Substitutions in a nanobody designed against a DUF1569 protein

The target is a DUF1569 domain-containing protein from Flavobacteriaceae: MPYPSIFEVATLAENKKRLDQLTPKTSPLWGKMSSAQMLAHLNKTYDTSRGKIRIEMDPFMHFFIKTFLKKTIVGNKPYPKNAKTNPYYLVTEIKDFEEEKSKLLQNMQWAFEKGSDYFEGRLTRSFGHLTAKEWSNLFQKHLDHHFQQFGV

The starting binder is a 124-residue nanobody (VHH): QVQLQQSGGGLVQAGGSLRLSCAASGRTDGFNLMGWFRQAPGKEREFVGGISLGDGRTTYADSVRGRFTISRDDAKATVYLQMNSLKPEDTAVYYCATPGVTPSPTKIRFSLIWGQGTQVTVSS

In silico complex, binder last:
Amino acid sequence: MPYPSIFEVATLAENKKRLDQLTPKTSPLWGKMSSAQMLAHLNKTYDTSRGKIRIEMDPFMHFFIKTFLKKTIVGNKPYPKNAKTNPYYLVTEIKDFEEEKSKLLQNMQWAFEKGSDYFEGRLTRSFGHLTAKEWSNLFQKHLDHHFQQFGV
Amino acid sequence: QVQLQQSGGGLVQAGGSLRLSCAASGRTDGFNLMGWFRQAPGKEREFVGGISLGDGRTTYADSVRGRFTISRDDAKATVYLQMNSLKPEDTAVYYCATPGVTPSPTKIRFSLIWGQGTQVTVSS
């Protein structure tokens, strides 16, 4: 089933509703992250996508990532459960739940307000140029995967 | 940090078969992918095939499609390259590789971690 577009108000509202069900004590159904660490993990994806962190990738690595990961990340199918986390995005530090929740709300709002025209054709370092639909899938699939991980 | 140990290789007659192994050890918290590359004398290193260990999907270069097969043994953290119907042009040093990450406060460097290489020589 296709994922809903992050550029639609109904999608943003549903994601906010799911986020509001989380508490600092909510435990994951699988894996070892706390709820605050999961929110920080999601926020790192937005930080990378917003260009706040530089990505360097050698040509062999770029080819490998495009060949094997692009479809998994931006395609219509869900992530496999227990997919291994990129070590940079792994969060092991103690995090403040309310700070990370507030940041994620801002990030989701930012992507919604930028809209599909802003994202269409925009370059990623890992996957090359993405369509607006691929950008929407990138963000929405990641949110959905971890919200399901935490039962919301 | 992950380390890749290759085994197998050697001399084989054209039309023959050979199986290469690539065992992963150490920290395996990177991407769940393994690839095979090769480098013939005087040529650039080229992609041969690879596998996504998460879902088992494989992809092969056109030059080896139908002749080479990648398989895995998860209990041994090992990936295999089965090479059948070998041709003299398959002569090369073969490398396995897996994604690695070198983070720093302001950037992330993604690069492949390479095995040590093994020589495959196909005689006519």
């Amino acid at each position: 089933m296709p994922y809903p577009s992050i550029f639609e108000v109904a999608t943003l509202a549903e994601n906010k509703k799911r986020l509001d069900q989380l508490t600092p004590k909510t435990s994951p159904l699988w894996g070892k992250m706390s709820s605050a660490q999961m929110l920080a993990h999601l926020n790192k994806t937005y930080d990378t996508s917003r260009g706040k962190i530089r990505i360097e990738m050698d040509p062999f690595m770029h080819f490998f990532i495009k060949t094997f990961l692009k479809k998994t990340i931006v395609g219509n199918k869900p992530y496999p459960k227990n997919a291994k986390t990129n070590p940079y995005y792994l969060v092991t530090e103690i995090k403040d739940f309310e700070e990370e929740k507030s940041k994620l709300l801002q990030n989701m709002q930012w992507a919604f307000e930028k809209g599909s025209d802003y994202f269409e054709g925009r370059l990623t370092r890992s996957f090359g140029h993405l369509t607006a639909k691929e950008w929407s899938n990138l963000f929405q699939k990641h949110l959905d995967h971890h919200f399901q991980q935490f039962g919301v | 940090q992950v380390q890749l140990q290759q085994s197998g290789g050697g001399l084989v007659q054209a039309g023959g078969s050979l199986r290469l192994s690539c065992a992963a050890s150490g920290r395996t918290d990177g991407f769940n992918l393994m690839g095979w590359f090769r480098q013939a004398p005087g040529k650039e290193r080229e992609f041969v095939g690879g596998i996504s260990l998460g879902d088992g999907r494989t992809t092969y270069a056109d030059s080896v499609r139908g002749r080479f097969t990648i398989s895995r043994d998860d209990a041994k953290a090992t990936v295999y390259l089965q090479m059948n119907s070998l041709k003299p042009e398959d002569t090369a040093v073969y490398y396995c590789a897996t994604p690695g990450v070198t983070p720093s406060p302001t950037k992330i460097r993604f690069s492949l971690i390479w095995g040590q290489g093994t020589q495959v020589t196909v005689s006519s």

The site centers on a hydrophobic helical surface formed by target Phe60, Met61, Phe64, Phe68 and Leu69. Beside it, the binder's CDR3 loop pairs backbone to backbone with target Arg54, Glu56 and Asp58, while CDR1 and CDR3 reach the target stretch from Lys84 to Tyr88. Numbering is sequential along each chain and follows no antibody scheme.

All structures and outcomes here are computed predictions, untested by experiment. Substitutions are always in the binder, and each candidate is compared with the parent sequence, the best design so far.

Would Phe31Ile + Arg57Thr + Phe110Met + Leu112Pro hurt how this binder sticks to the target?

Result: Yes, it is predicted to hurt. Ile31 loses the phenylalanine's contacts with target Met61, Ile65, Leu69 and Asn86, and Thr57 loses the hydrogen bonds to the target backbone at Thr67 and Phe68. Met110 keeps the backbone pairing, but Pro112 leaves target Phe60 and Phe64. The losses may add up, though none can be blamed alone. The starting design stays.

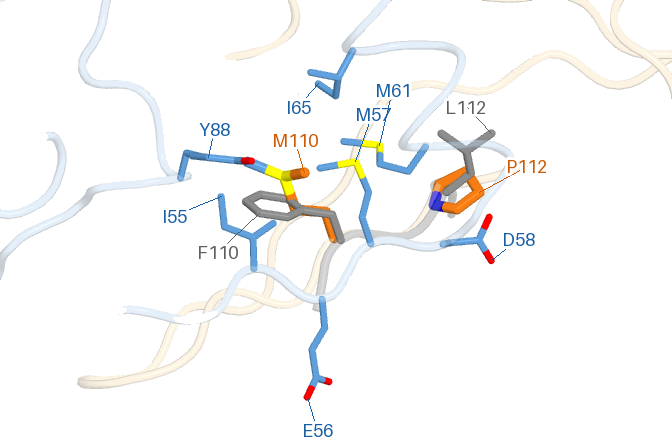
Phe110Met + Leu112Pro near target Met57, Asp58, Met61 and Tyr88, with old side chains gray, new ones orange and target residues blue. Throughout, dashed lines are the polar contacts of just the one model drawn; the discussion ignores those that don't recur across predictions.

How does the Pro99Glu + Leu112Pro candidate bind compared with the parent sequence?

Result: It is predicted to bind about as well. Both positions keep target Met61 and lose target Phe64, and Pro112 also trades target Phe60 for Asp58. Binder Phe110 newly reaches target Ile65, which may partly compensate. Neither substitution is kept.

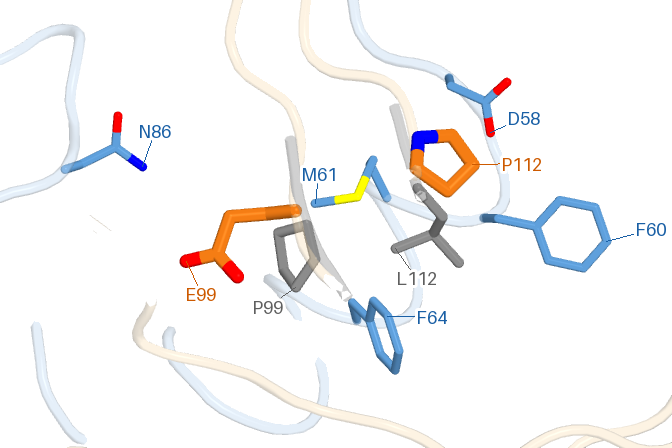
Pro99Glu + Leu112Pro beside target Asp58, Phe60, Met61 and Phe64.

Does Pro99Asp + Phe110Met reduce how well the binder holds onto the target?

Result: No, the modelled hold becomes firmer. Asp99 retains target Met61 but not Phe64. Met110 preserves the backbone pairing and its contacts with target Met57 and Met61, exchanging target Ile55 for Tyr88. Flexible methionine may fit this hydrophobic spot more easily, but the contacts do not clearly explain the gain. Both substitutions enter the parent sequence.

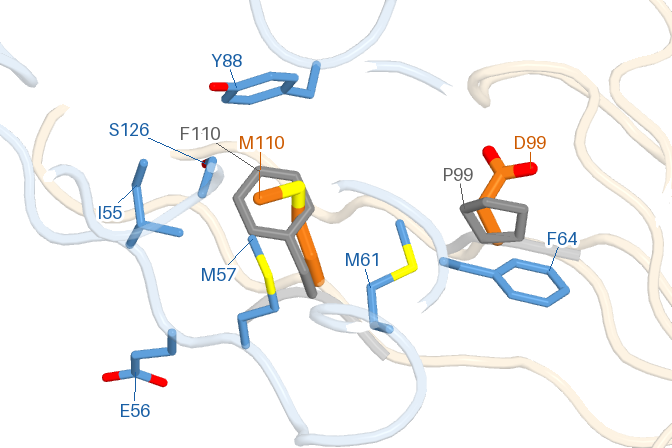
Pro99Asp + Phe110Met among target Ile55, Met57, Met61, Phe64 and Tyr88.

Is the effect of Asn32Leu + Leu33Ile on affinity positive, negative or null?

Result: Roughly null, by prediction. In CDR1, Leu32 meets target Lys84 where asparagine had no steady partner, and Ile33 covers target Phe64, Phe68 and Leu69 as leucine did. Binder Phe31 loses target Met61 and Ile65, perhaps cancelling any benefit. The parent sequence stands.

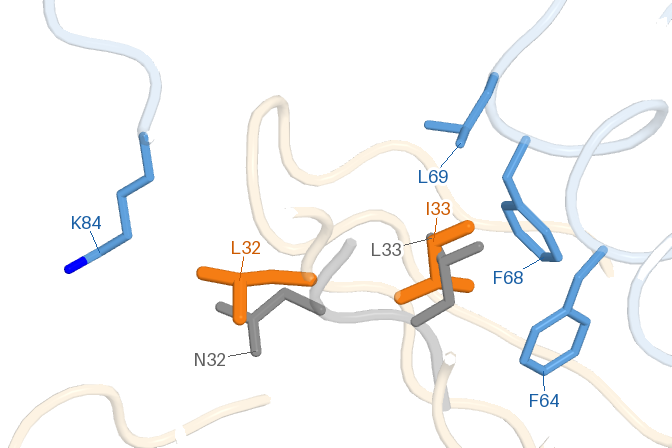
Asn32Leu + Leu33Ile with target Phe64, Phe68, Leu69 and Lys84.

Would the Asp29Gly + Gly50Tyr + Ser52Asn + Leu112Ile candidate bind more weakly than the parent sequence, or more strongly?

Result: Far more weakly, according to the prediction. No reliable bound arrangement emerges, so the new contacts are unknown. In the parent sequence, Gly50 and Ser52 of CDR2 graze target Phe68, and larger side chains might crowd it. Leu112 also lies against target Phe60, Met61 and Phe64, where different branching could matter. Nothing carries forward.

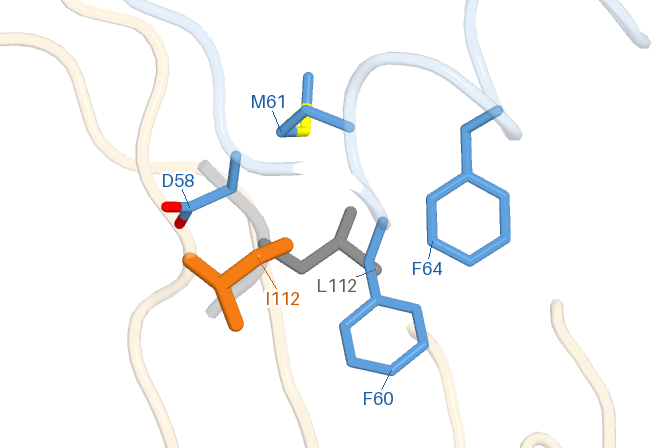
Leu112Ile with target Asp58, Phe60, Met61 and Phe64.

Would Leu33Phe + Pro105Trp be a gain or a loss for binding?

Result: A large predicted loss. Phe33 keeps target Phe64 and gains Met61 but abandons Phe68 and Leu69, while binder Phe31 loses target Met61, Ile65 and Leu69. In CDR3, Trp105 finds target Glu93 where proline had no lasting contact. The ring at 33 may be too bulky to seat CDR1 properly, although it is not tried alone. The candidate is dropped.

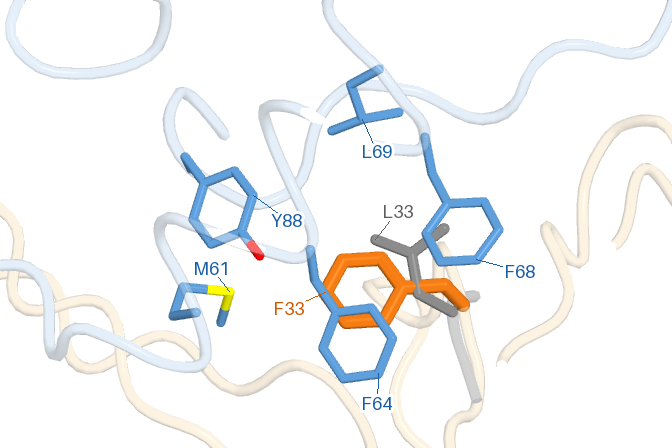
Leu33Phe near target Met61, Phe64, Phe68 and Leu69.

Would Phe31Trp + Ser111Ala hurt how this binder sticks to the target?

Result: No, no real effect is expected. Trp31 gives up target Met61 and Ile65 for Ile73 and Pro87, apparently an even exchange of hydrophobic surface. Ala111 only brushes target Asp58, which serine rested against, and binder Arg57 loses its hydrogen bond to target Thr67. The parent sequence is unchanged.

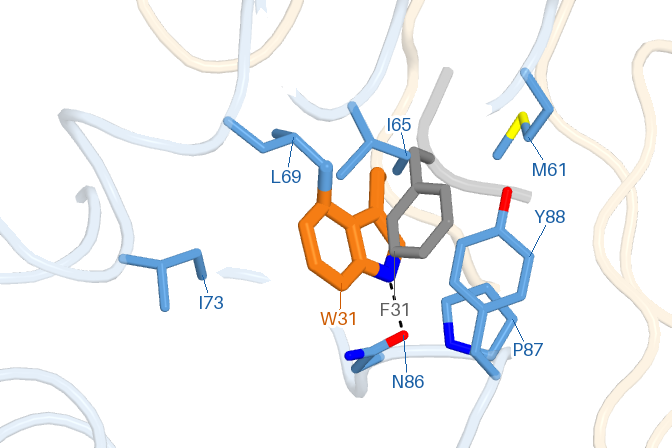
Phe31Trp among target Met61, Ile65, Leu69, Ile73 and Pro87.

How does the Gly50Asp + Thr59Ser + Ile108Leu + Ser111Thr candidate bind compared with the parent sequence?

Result: It is predicted to bind much more weakly, and its placement on the target is uncertain. In the parent sequence, Thr59 contacts target Thr67 and Phe68, Ile108 meets target Ile53, Tyr88 and Tyr89, and Ser111 touches target Asp58. Their replacements are chemically mild, whereas Asp50 could bury a charge beside target Phe68. That makes it a suspect, though an unproven one. None is adopted.

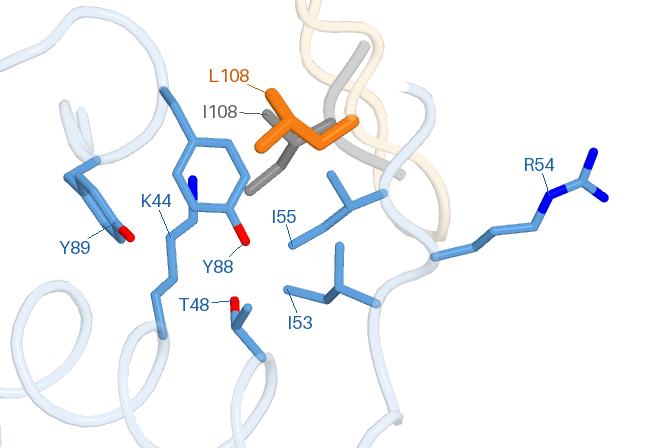
Ile108Leu with target Ile53, Arg54, Ile55, Tyr88 and Tyr89.

Does Gly30Phe + Asn32Leu + Leu33Ile + Gly54Asn reduce how well the binder holds onto the target?

Result: No, the predicted hold is firmer. The glycines offered little contact. Now Phe30 lies against hydrophobic target Pro87 and Leu90, while Asn54 in CDR2 meets target Ala83 and Lys84 and hydrogen-bonds to the latter's backbone. Leu32 reaches target Leu69, Lys84 and Thr85, Ile33 keeps leucine's partners, and binder Phe31 leaves target Met61, Ile65 and Leu69.

Since Asn32Leu + Leu33Ile alone makes little difference, the gain appears to need one or both glycine replacements. All four substitutions join the parent sequence.

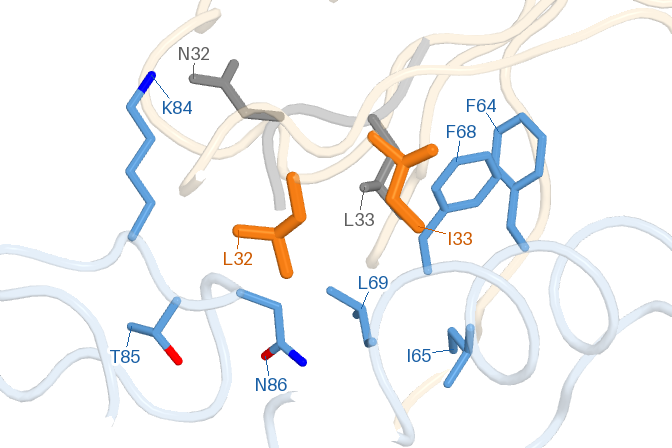
Asn32Leu + Leu33Ile beside target Phe64, Phe68, Leu69, Lys84 and Thr85.

Is the effect of Gly35Tyr + Gly50Ile + Asn54Asp + Thr106Phe on affinity positive, negative or null?

Result: Strongly negative, as computed, with no trustworthy complex to inspect. Gly35 and Gly50 sit at the edges of target Phe64 and Phe68, respectively, so bulky replacements may leave those rings no room. Asp54 also lacks asparagine's hydrogen-bond donor, which could matter near target Lys84. Thr106 binds target Arg54 through its backbone, so the side chain's role is unclear. The parent sequence stays.

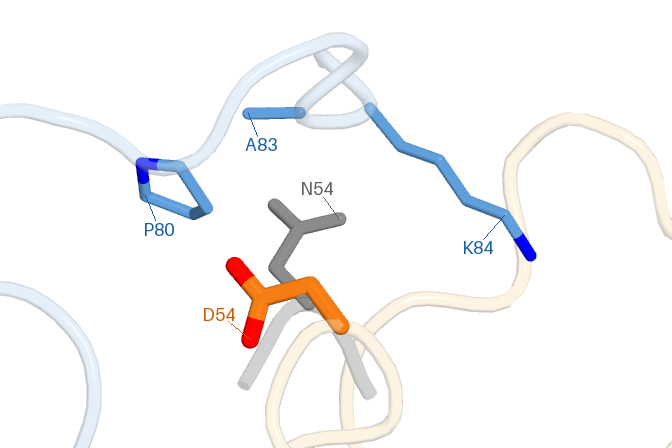
Asn54Asp, laid onto the parent sequence's pose, near target Pro80, Ala83 and Lys84.

Would the Ser52Arg + Asn54Gln + Thr59Ile + Lys107Leu candidate bind more weakly than the parent sequence, or more strongly?

Result: Weaker binding is expected. Arg52 adds hydrogen bonds to target Thr72 and the Phe68 backbone, and Ile59 keeps threonine's partners. However, the longer Gln54 loses the bond to target Lys84, uncharged Leu107 forfeits the salt bridge to target Glu56, and binder Leu32 leaves target Lys84 and Thr85. These losses plausibly outweigh the additions, and the candidate is set aside.

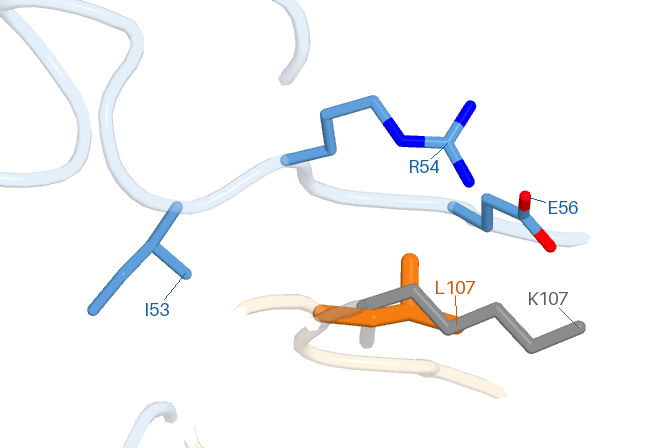
Lys107Leu beside target Ile53, Arg54 and Glu56.

Would Phe31Tyr + Ser52Leu + Arg57Asp + Thr98Arg be a gain or a loss for binding?

Result: A predicted loss. Leu52 settles against target Phe68 and Leu69, making more contact than serine, while the other positions have little or none before or after. The contacts do not explain the result, though the charge changes at 57 and 98 might contribute. The substitutions are not kept.

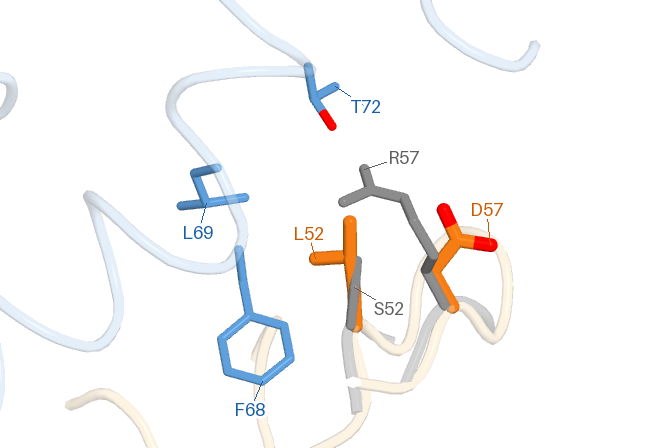
Ser52Leu + Arg57Asp near target Phe68, Leu69 and Thr72.

Would Ile33Gly + Gly35Met + Ser52Val + Leu112Phe hurt how this binder sticks to the target?

Result: Yes, it is predicted to hurt badly. Gly33 has no side chain to cover target Phe64, Phe68 and Leu69. Nearby, binder Phe30 loses target Leu90, and binder Leu32 loses target Lys84 and Thr85. Met35 gains target Phe63 and Phe64, Val52 gains target Phe68 and Leu69, and Phe112 keeps leucine's partners, but these seemingly cannot make up for a loosened CDR1. The parent sequence remains.

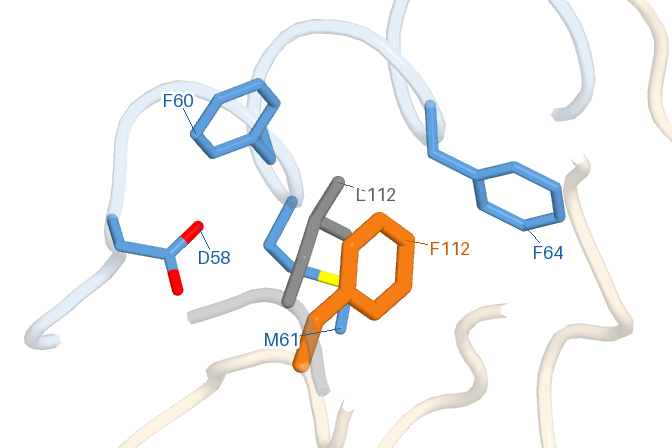
Leu112Phe with target Asp58, Phe60, Met61 and Phe64.

How does the Phe30Gly + Leu32Asn + Asn54Gly + Met110Phe candidate bind compared with the parent sequence?

Result: Its predicted binding is far weaker. Restoring the starting residues at 30, 32 and 54 removes most of their contact with target Ala83 through Leu90, including the hydrogen bond to Lys84. Phe110 keeps methionine's partners and adds target Ile65 and Tyr88, so the lost CDR1 and CDR2 contacts are the more evident explanation, though 110 may share the blame. The reversions are discarded.

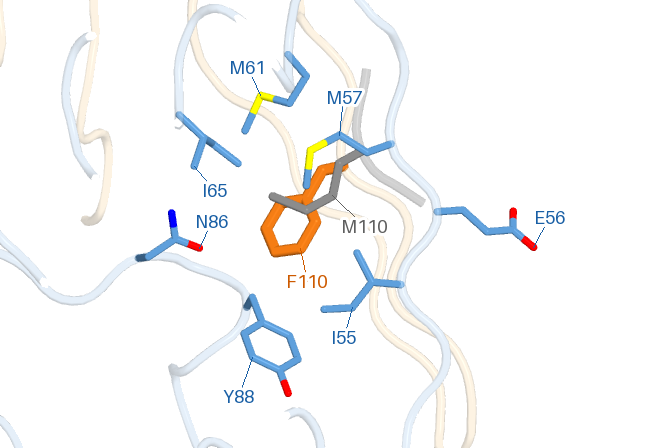
Met110Phe among target Ile55, Met57, Met61, Ile65 and Tyr88.

Does Phe31Ile + Asp55Thr + Pro103Tyr + Ser111Asp reduce how well the binder holds onto the target?

Result: No, the computed hold becomes firmer. Ile31 and Thr55 remain peripheral. Tyr103 extends proline's contact with target Tyr88 to Pro87, a surface suited to an aromatic ring. Asp111 adds a hydrogen bond to the backbone of target Asp58, despite bringing like charges close. These CDR3 changes may explain the gain, but neither is isolated. All four substitutions are kept.

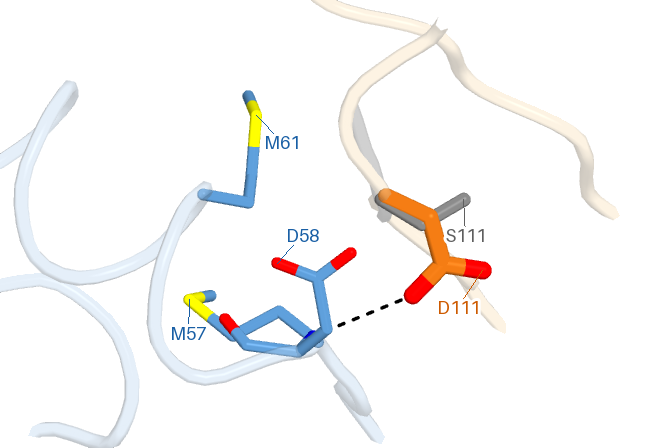
Ser111Asp beside target Met57, Asp58 and Met61.

The best design overall carries Gly30Phe + Phe31Ile + Asn32Leu + Leu33Ile + Gly54Asn + Asp55Thr + Pro99Asp + Pro103Tyr + Phe110Met + Ser111Asp. It is predicted to bind far better than the starting design, with a confidently modelled interface.

Its sequence is: QVQLQQSGGGLVQAGGSLRLSCAASGRTDFILIMGWFRQAPGKEREFVGGISLNTGRTTYADSVRGRFTISRDDAKATVYLQMNSLKPEDTAVYYCATDGVTYSPTKIRMDLIWGQGTQVTVSS

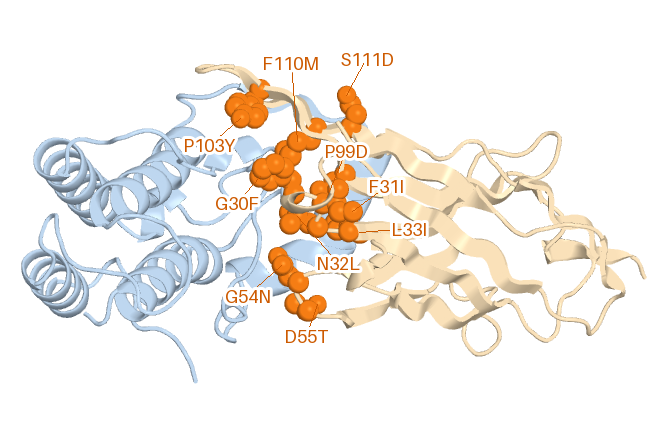
The whole final complex, with the target pale blue, the binder pale orange and side chains that differ from the start as orange spheres.

What does this target want from a binder?

The predictions favor hydrophobic cover for the target's helix from Phe60 to Leu69, supplied by binder framework residues Phe37, Phe47 and Trp114, by Leu112, and by leucine or isoleucine at 33. They also favor a CDR3 whose backbone pairs with target Arg54, Glu56 and Asp58, carrying hydrophobic Ile108 and Met110, with positive side chains at 107 and 109 for target Glu56.

The preferred designs extend across target Ala83 through Leu90, using aromatic residues at binder positions 30 and 103, leucine at 32 and a hydrogen-bonding asparagine at 54. Aspartates at 99 and 111 accompany predicted gains too, although every gain comes from grouped substitutions.

The predictions argue against replacing binder Gly35, Gly50 or Ser52 with larger residues, putting glycine or phenylalanine at 33, or giving up Asn54. These cautions also rest on combined changes, but they suggest that added contacts seldom help when they cost established ones.